# Side-chain replacements in a minibinder against a Holdemania DUF5067 protein

The target is a DUF5067 domain-containing protein from Holdemania: MRRQILCLMAAALLLISGCSKKDPNQISTEKMQLYTAYYKSIMDMDRFQEKSDFYDIEVVMNQLPDGTYRYYVILDNPQVAMVDVEMLVVDAAVDYLQTSVIAPSVGLLENEDYSLIPNQVYPELGYVKGLMASGETSSPTISLNVMVLWKDYAKLKETREYLQLTGDFVNQSATPEAEPQTEGAHDDLPIEDEDDSE

The starting design is an 84-residue minibinder: MSLREQLREYVKEVGFDPKVGEAFIDALIEVAKNPALNEKKTVKEIFLEIVEKHKVEDKDKAFEIFFLFLIEVLYYAENGYDLN

The predicted pose of the binder on its target:
Amino acid sequence: MRRQILCLMAAALLLISGCSKKDPNQISTEKMQLYTAYYKSIMDMDRFQEKSDFYDIEVVMNQLPDGTYRYYVILDNPQVAMVDVEMLVVDAAVDYLQTSVIAPSVGLLENEDYSLIPNQVYPELGYVKGLMASGETSSPTISLNVMVLWKDYAKLKETREYLQLTGDFVNQSATPEAEPQTEGAHDDLPIEDEDDSE
Amino acid sequence: MSLREQLREYVKEVGFDPKVGEAFIDALIEVAKNPALNEKKTVKEIFLEIVEKHKVEDKDKAFEIFFLFLIEVLYYAENGYDLN
């Protein structure tokens, strides 16, 4: 068993030595490649769904003081465990080579991992009630092509869906909720209690 | 490692023409530093000019690299990271 202890110490030293001093917020090249691959998959997709059986997703629009609009894609109410959720939101009318604006996303251009687990909210572990990505437009209407990807609880299987959503500021029936304070997470913390799902 | 060095390293890793790669890097960083340039000439027009100037044969591969570099440059610009 002394060999196991030496291997653990060597592994710990390798982990310490292998950690380069990068800006902790800097995104790896691999994540950037994944973002661009997902973007191209949305652009190449010709079959979109309007809703999911696994979660709720909607577009809400708000008008800004300068007369432009902000749109919010809100993903919540998971019906299954959705681990390490990734979402990419592409404006269907924008030519990707004519824009200088990165498409809104969750879990792609950030180091945080978020999960949507039914009835389990634990923000410090990334278990959140909902997710939000947002962008701006000069039009009171928008058509969005959205990819949502998540893993099962064991992280062995990925599910990917492509949705086409619309936002219409003039015809939405209610004022949007108060704007969330944080992008990426839709916090609504329960009373703190240890869950059976640990 | 700077943004330029990271992009140059990728060019080497995928075996892409370093002259074309450098032209992409220079053009995209310049657009990010001065967005008014994109109002007069789209990034698509910039791509096409570079691939024509360098007589690039595999335009699909060149486009994939150009798009990746565009996203990396825009990411740095939006987060206030150093563009060099």

All structures and binding outcomes described here come from computation, not from experiment.

The site has a helical part, where the target presents Thr29, Met32, Gln33, Tyr35, Thr36, Tyr39 and Lys40. Target loops supply the rest: Pro24 to Ile27, Tyr96 to Ile102, and Leu109. The binder lays helix 5 across this surface, while its Thr42, Val43 and Lys44 meet the target loop at Leu97 and Gln98. Each round modifies the running best, which is initially the starting design.

## Round 1: Q6I and E64R

Together, Q6I and E64R are predicted to weaken binding greatly. In the starting binder, Gln6 of helix 1 only grazes target Gln26, and Glu64 of helix 5 only grazes target Lys40. The variant cannot be placed reliably on the target, and this round alone does not show which replacement is responsible. Neither is kept.

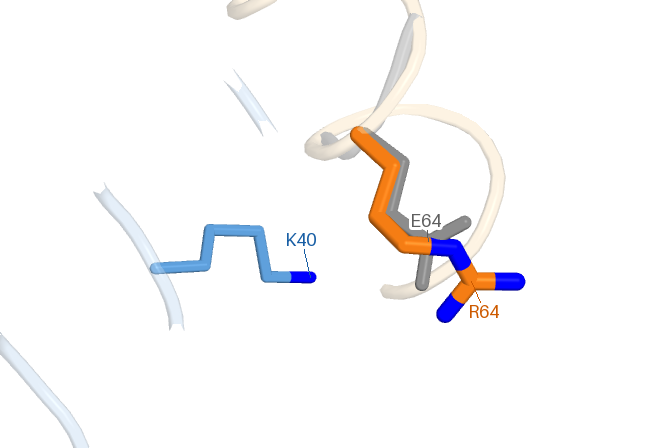
E64R near target Lys40, with the variant laid onto the earlier pose and the old side chain in gray, the new one in orange and the target residue in blue. The close-ups each come from a single predicted structure, whose polar contacts are dashed; the text counts only contacts that most of the models share.

## Round 2: L68N

The replacement L68N is expected to reduce affinity. Binder Leu68, on helix 5, rests against target Met32 and Gln33, whereas the asparagine variant has no dependable pose. A polar amide is probably a poorer partner than leucine for the nonpolar methionine side chain. Leucine stays.

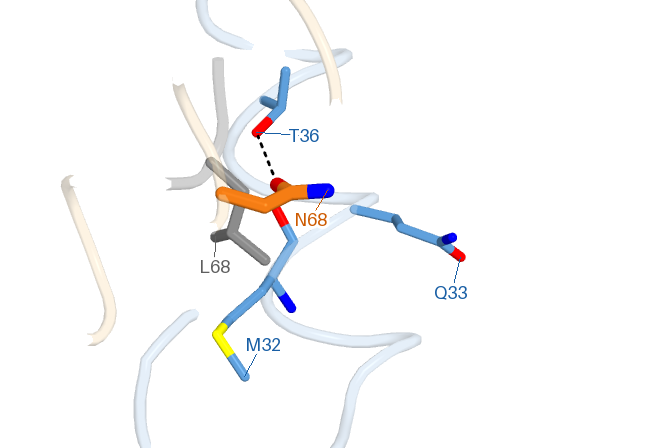
L68N beside target Met32, Gln33 and Thr36.

## Round 3: I71Y

With I71Y, the design is predicted to bind far worse. Binder Ile71 sits on helix 5 against target Tyr35 and Thr36, and with tyrosine there the modelled complex becomes uncertain. The likely difficulty is that a large, rigid ring has too little room between the two helices. The running best is unchanged.

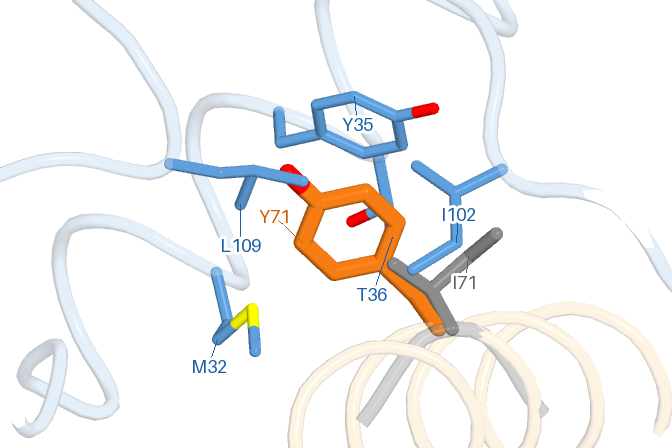
I71Y laid onto the earlier pose, among target Met32, Tyr35, Thr36, Ile102 and Leu109.

## Round 4: E64R

On its own, E64R is predicted to be very harmful. Binder Glu64 makes only marginal contact with target Lys40, yet the arginine variant has no reliable placement. Charges interact without close packing, so the replacement may turn attraction to the lysine into repulsion. It is discarded, and is enough to account for round 1, leaving the effect of Q6I unknown.

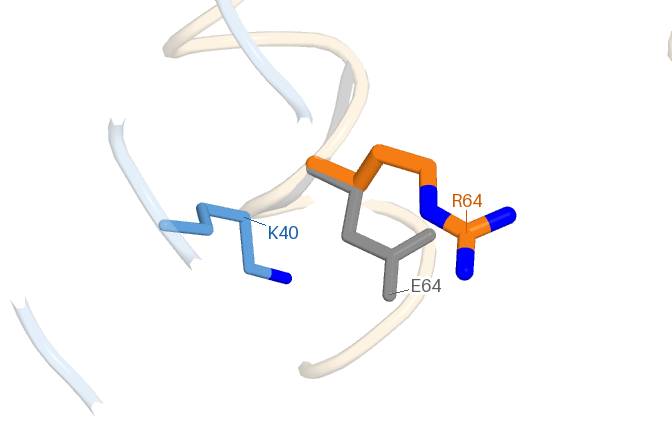
E64R superimposed on the earlier pose, next to target Lys40.

## Round 5: N38K and I71A

The pair N38K and I71A is expected to enhance affinity. On binder helix 3, Asn38 brushes target Gln98, Thr99 and Ser100, while the new lysine brushes only Ser100. Binder Ala71 lies against target Met32 and Tyr35, where isoleucine meets Tyr35 and Thr36. Elsewhere, binder Tyr81 gains contact with target Gln26.

A small residue at position 71 may let the helices fit together more comfortably, in keeping with round 3, although this comparison cannot divide the credit. Both replacements enter the running best.

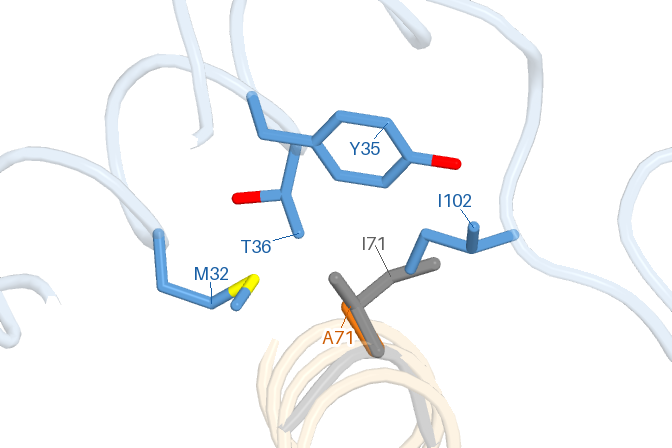
I71A with target Met32, Tyr35, Thr36 and Ile102, the old binder laid onto the new pose.

## Round 6: L74F

L74F is predicted to weaken binding. Binder Leu74, on helix 5, fits against target Ser100, Val101 and Ile102, but phenylalanine merely skims Ser100 and Ile102, and the binder shifts.

Binder Tyr10 and Tyr81 gain contacts with target Thr29 and Pro24, respectively. However, binder Phe66 leaves target Leu97, binder Leu68 leaves target Thr36, and binder Tyr76 loses its hydrogen bond to target Gln26. The ring appears to fit this loop poorly enough to disturb the wider interface, and leucine is retained.

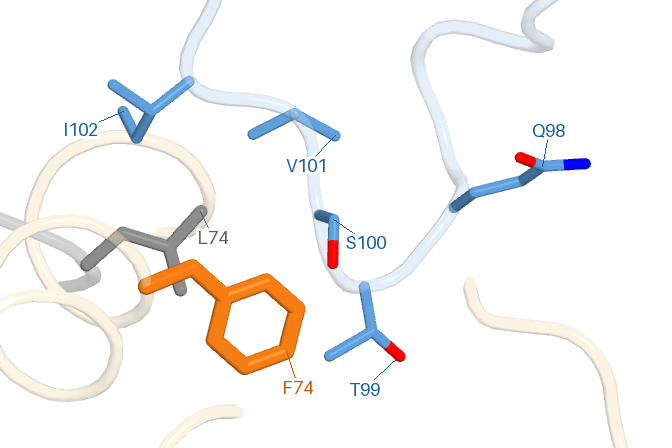
L74F against the target loop from Gln98 to Ile102.

## Round 7: F67N and G80Q

Combining F67N with G80Q is expected to reduce affinity sharply. Binder Phe67, on helix 5, nestles against target Thr36, Tyr39 and Tyr96, while Gly80, in a binder loop, has no consistent target contact. No trustworthy pose emerges for the variant. Lost aromatic packing is a plausible cause, but replacing a flexible glycine could also strain the loop. The pair is dropped.

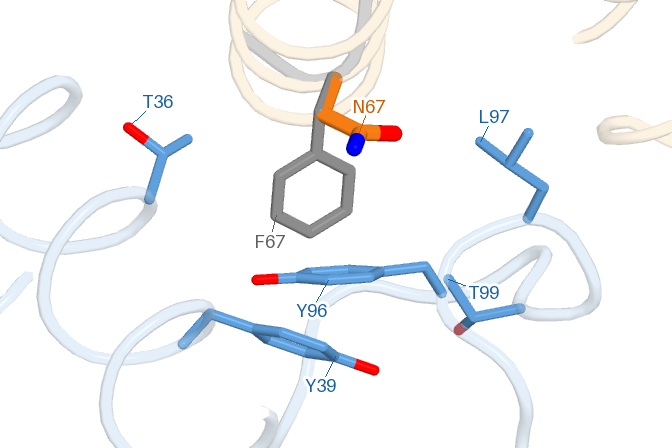
F67N laid onto the earlier pose, with target Thr36, Tyr39, Tyr96, Leu97 and Thr99.

## Round 8: F63L and Y75T

A design carrying F63L and Y75T is predicted to bind much worse. Both positions lie on binder helix 5, with Phe63 against target Tyr96 and Leu97, and Tyr75 against target Ile27 and Met32. The variant's placement is too uncertain to give new contacts. Because both rings are removed at once, the loss cannot be assigned to either, and the running best stands.

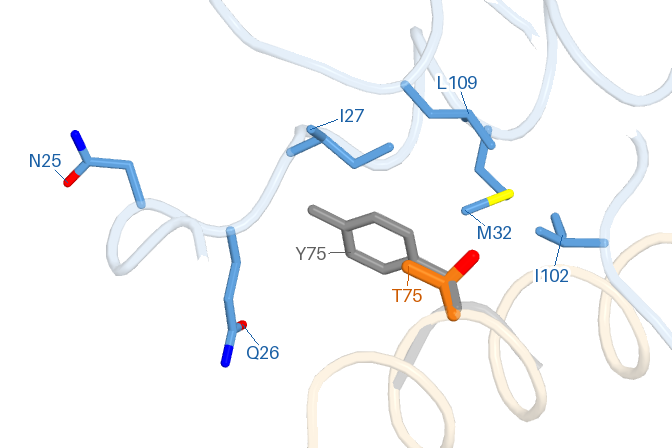
Y75T overlaid on the earlier pose, near target Asn25 to Ile27, Met32, Ile102 and Leu109.

## Round 9: F63L and L68D

Pairing F63L with L68D is predicted to be very harmful. In the running best, binder Phe63 meets target Tyr96 and Leu97, and binder Leu68 covers target Met32, Gln33 and Thr36. The variant has no well-defined pose and is set aside. Burying a charged aspartate against methionine would be costly, which agrees with round 2, though L68D is not tested alone.

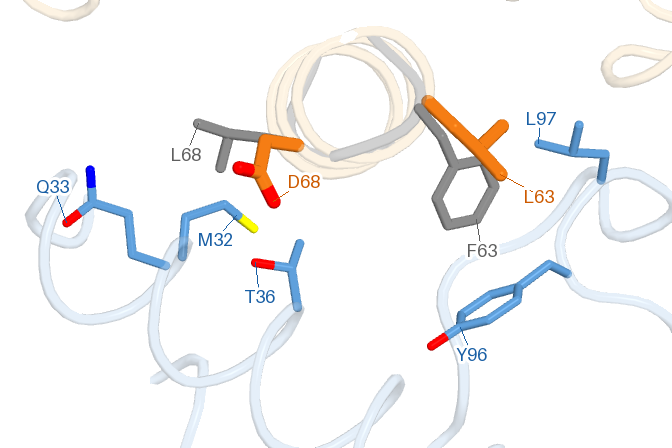
L68D and F63L laid onto the earlier pose, with target Met32, Gln33, Thr36, Tyr96 and Leu97.

## Round 10: Y75I

Y75I is predicted to weaken binding severely. Binder Tyr75 lies against target Ile27 and Met32, and the isoleucine variant cannot be positioned with confidence. Hydrophobicity alone seems insufficient here, since a short, branched side chain lacks the reach and flat face of the ring. Tyrosine remains.

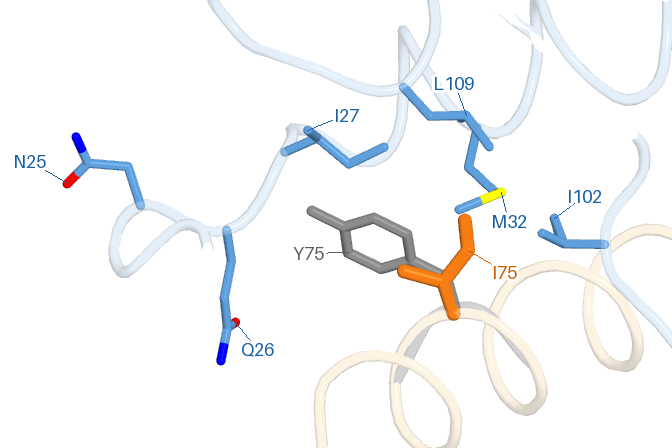
Y75I superimposed on the earlier pose, near target Asn25 to Ile27, Met32, Ile102 and Leu109.

## Round 11: F67N

Made alone, F67N is expected to reduce affinity greatly. Binder Phe67 contacts target Thr36, Tyr39 and Tyr96, and asparagine again yields no reliable complex. A small amide presumably cannot replace a phenyl ring among these tyrosines. The replacement is rejected, and round 7 can be explained without invoking G80Q.

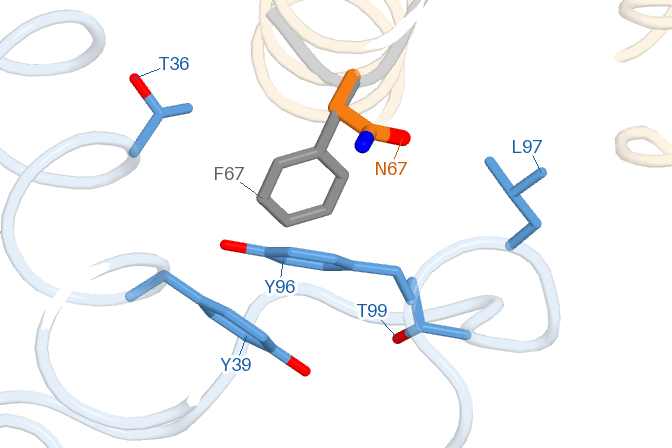
F67N among target Thr36, Tyr39, Tyr96, Leu97 and Thr99.

## Round 12: Y75R

The Y75R variant is predicted to bind far worse. The fit of binder Tyr75 against target Ile27 and Met32 gives way to an uncertain pose. Arginine has the length that isoleucine lacks, but brings charge and flexibility to a nonpolar patch. Together, the variants suggest a need for a broad aromatic surface, and the running best keeps its tyrosine.

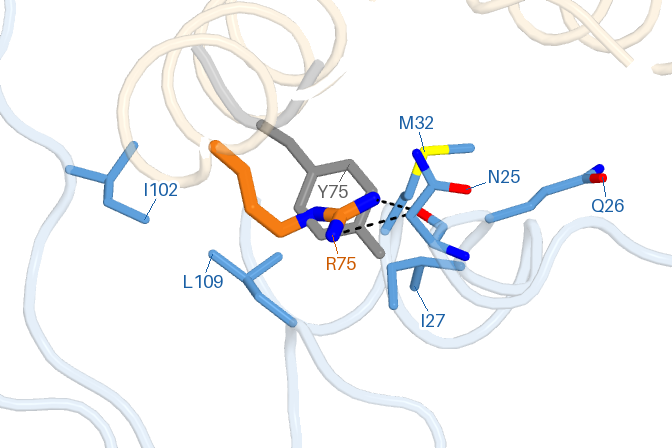
Y75R with target Asn25 to Ile27, Met32, Ile102 and Leu109.

## Round 13: V43N

V43N is predicted to strengthen binding. Binder Val43, on helix 4, scarcely reaches target Leu97 in the running best, whereas asparagine rests against that residue and hydrogen-bonds to its backbone. Loops often leave backbone groups available, which probably explains why an amide suits this spot.

Binder Gln6 and Leu70 also gain contacts with target Asn25 and Leu97, respectively. A hydrogen bond forms between binder Glu72 and target Thr29, while the one between binder Tyr76 and target Gln26 is lost. V43N is carried forward.

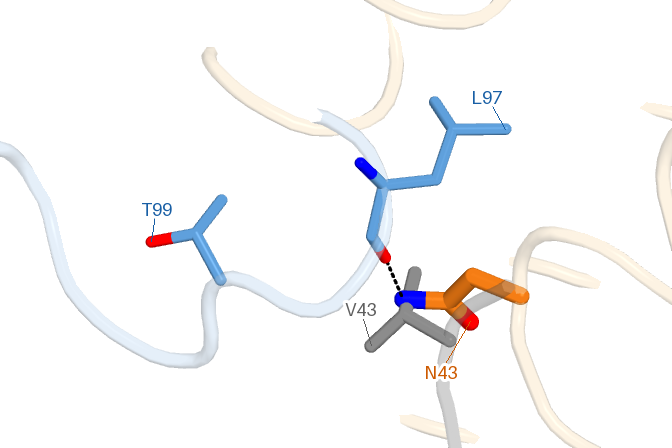
V43N beside target Leu97 and Thr99.

## Round 14: F63L

By itself, F63L is expected to enhance affinity greatly. Binder Phe63 touches target Tyr96 and Leu97, while leucine keeps only Leu97. Binder Tyr10 gains contact with target Thr29, and binder Asn43 trades its packing against target Leu97 for a backbone hydrogen bond to Gln98. Binder Gln6 and Tyr76 lose their interactions with target Asn25.

These contacts do not readily explain so large a gain, though the smaller side chain may let the binder settle better against the loop. F63L joins the running best. The result points to Y75T and L68D as the likely problems in rounds 8 and 9, with the caution that those variants lack V43N.

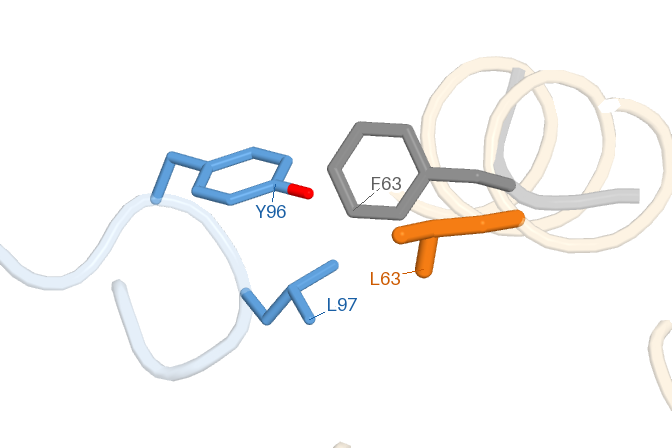
F63L next to target Tyr96 and Leu97.

## Round 15: K38L and Y76H

K38L and Y76H together are predicted to be harmless, with no clear benefit. Binder Lys38 now hydrogen-bonds to target Ser100 and the backbone of Gln98, whereas leucine only grazes Gln98. On helix 5, binder Tyr76 leans on target Ile27, while histidine just reaches Gln26. Binder Gln6 gains a hydrogen bond to target Thr29. Either the lost contacts matter little or the changes offset one another, and the pair is not adopted.

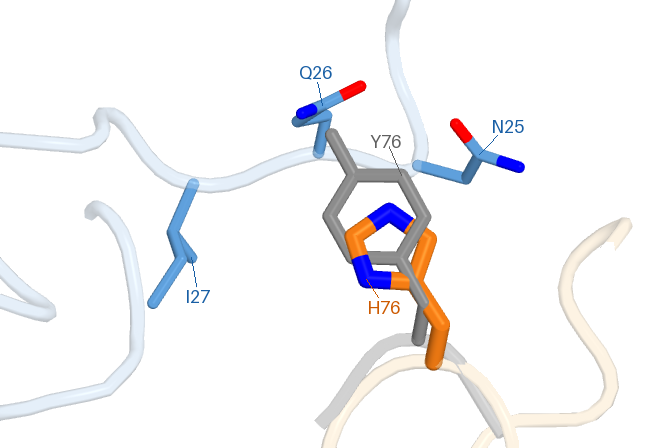
Y76H near target Asn25, Gln26 and Ile27.

## Round 16: K38N

K38N, which restores the starting residue, is expected to leave affinity about the same. The hydrogen bonds from binder Lys38 to target Gln98 and Ser100 disappear, and asparagine makes no lasting contact. Such bonds may be worth little when water can replace them. This suggests that I71A supplies the gain in round 5, although the surrounding design has since changed. Lysine stays.

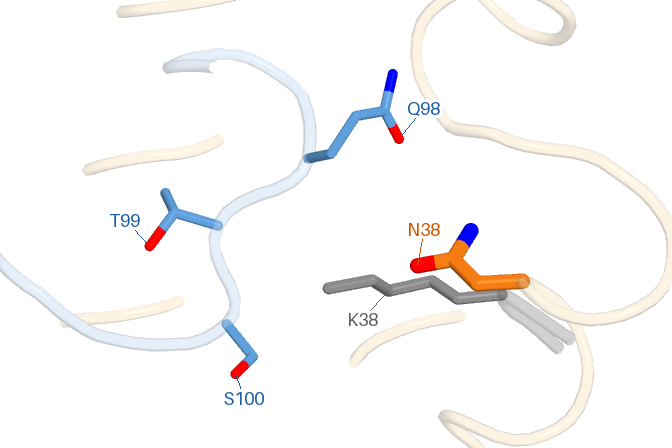
K38N beside target Gln98, Thr99 and Ser100.

## Round 17: L74F and Y81P

L74F with Y81P is predicted to weaken binding greatly. Binder Leu74 lies along target Thr99 to Ile102, and Tyr81, in a binder loop, meets target Pro24 and Asn25. The variant has no convincing pose. L74F is already unfavorable in round 6, and proline may add to the cost by removing an aromatic ring and restricting the backbone. Neither replacement is kept.

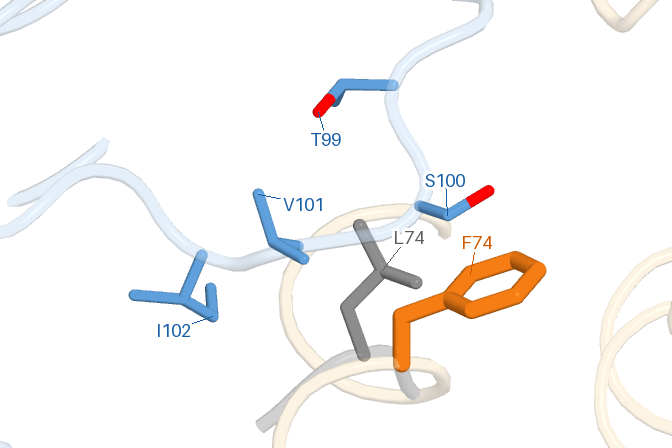
L74F laid onto the earlier pose, along target Thr99 to Ile102.

## Round 18: F67L and L74E

The combination of F67L and L74E is predicted to be very harmful. Binder Leu67 contacts target Tyr96 and Leu97 and makes a backbone hydrogen bond to Tyr96, but lacks the ring's contacts with Thr36 and Tyr39. Of the target stretch from Thr99 to Ile102, binder Glu74 retains only Ser100.

Binder Asn43 exchanges its bond to target Gln98 for packing and a backbone-to-backbone bond with Leu97, while binder Tyr10 and Tyr75 lose target Thr29 and Ile102, respectively. Reduced nonpolar packing at either replaced position could explain the outcome. The running best is unchanged.

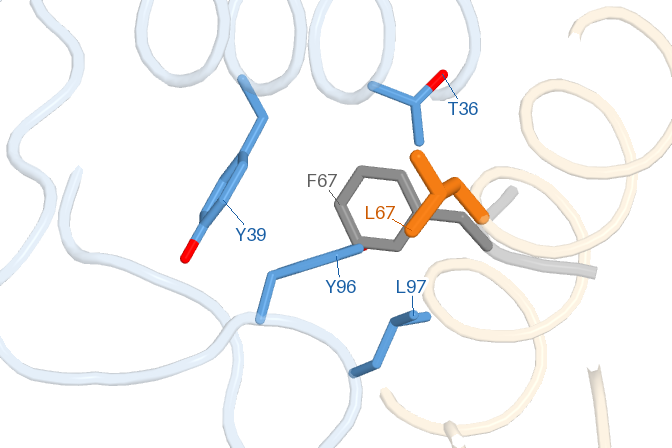
F67L among target Thr36, Tyr39, Tyr96 and Leu97.

## The design with N38K, V43N, F63L and I71A

The best design overall is that of round 14, which is predicted to bind far better than the starting design and has a confidently modelled interface.

Its sequence is: MSLREQLREYVKEVGFDPKVGEAFIDALIEVAKNPALKEKKTNKEIFLEIVEKHKVEDKDKALEIFFLFLAEVLYYAENGYDLN

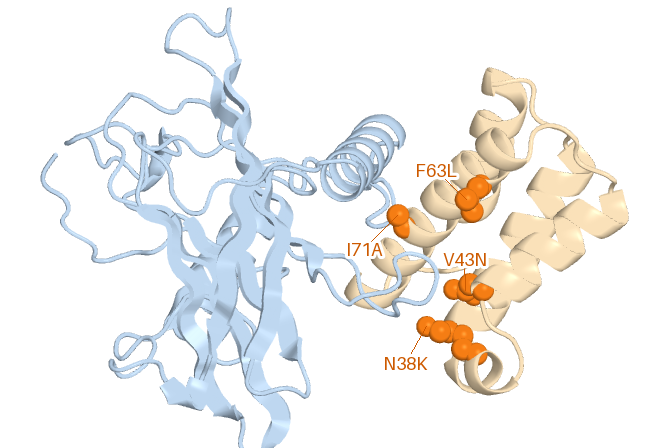
The whole final complex, with the target in pale blue, the binder in pale orange and the side chains that differ from the start as orange spheres.

## What this target wants from a binder

The predictions favor a largely nonpolar face on binder helix 5. It needs aromatic rings at Phe67, against target Thr36, Tyr39 and Tyr96, and at Tyr75, against target Ile27, Met32, Ile102 and Leu109. Leucine suits binder position 68, over target Met32, and position 74, along target Thr99 to Ile102. Less bulk is favored nearby, with leucine at binder position 63 and, on less direct evidence, alanine at 71.

The target's loop backbone offers polar partners. Asparagine is favored at binder position 43, where it bonds to target Leu97 and Gln98. Binder Glu78 bonds to the backbone of target Ile102, although no replacement tests its importance. Glutamate is worth keeping at binder position 64, near target Lys40, while position 38 and perhaps 76 appear tolerant.

The predictions argue against arginine at binder position 64, polar or charged replacements at 67 and 68, aromatic bulk at 71 and 74, and removal of the ring at 75.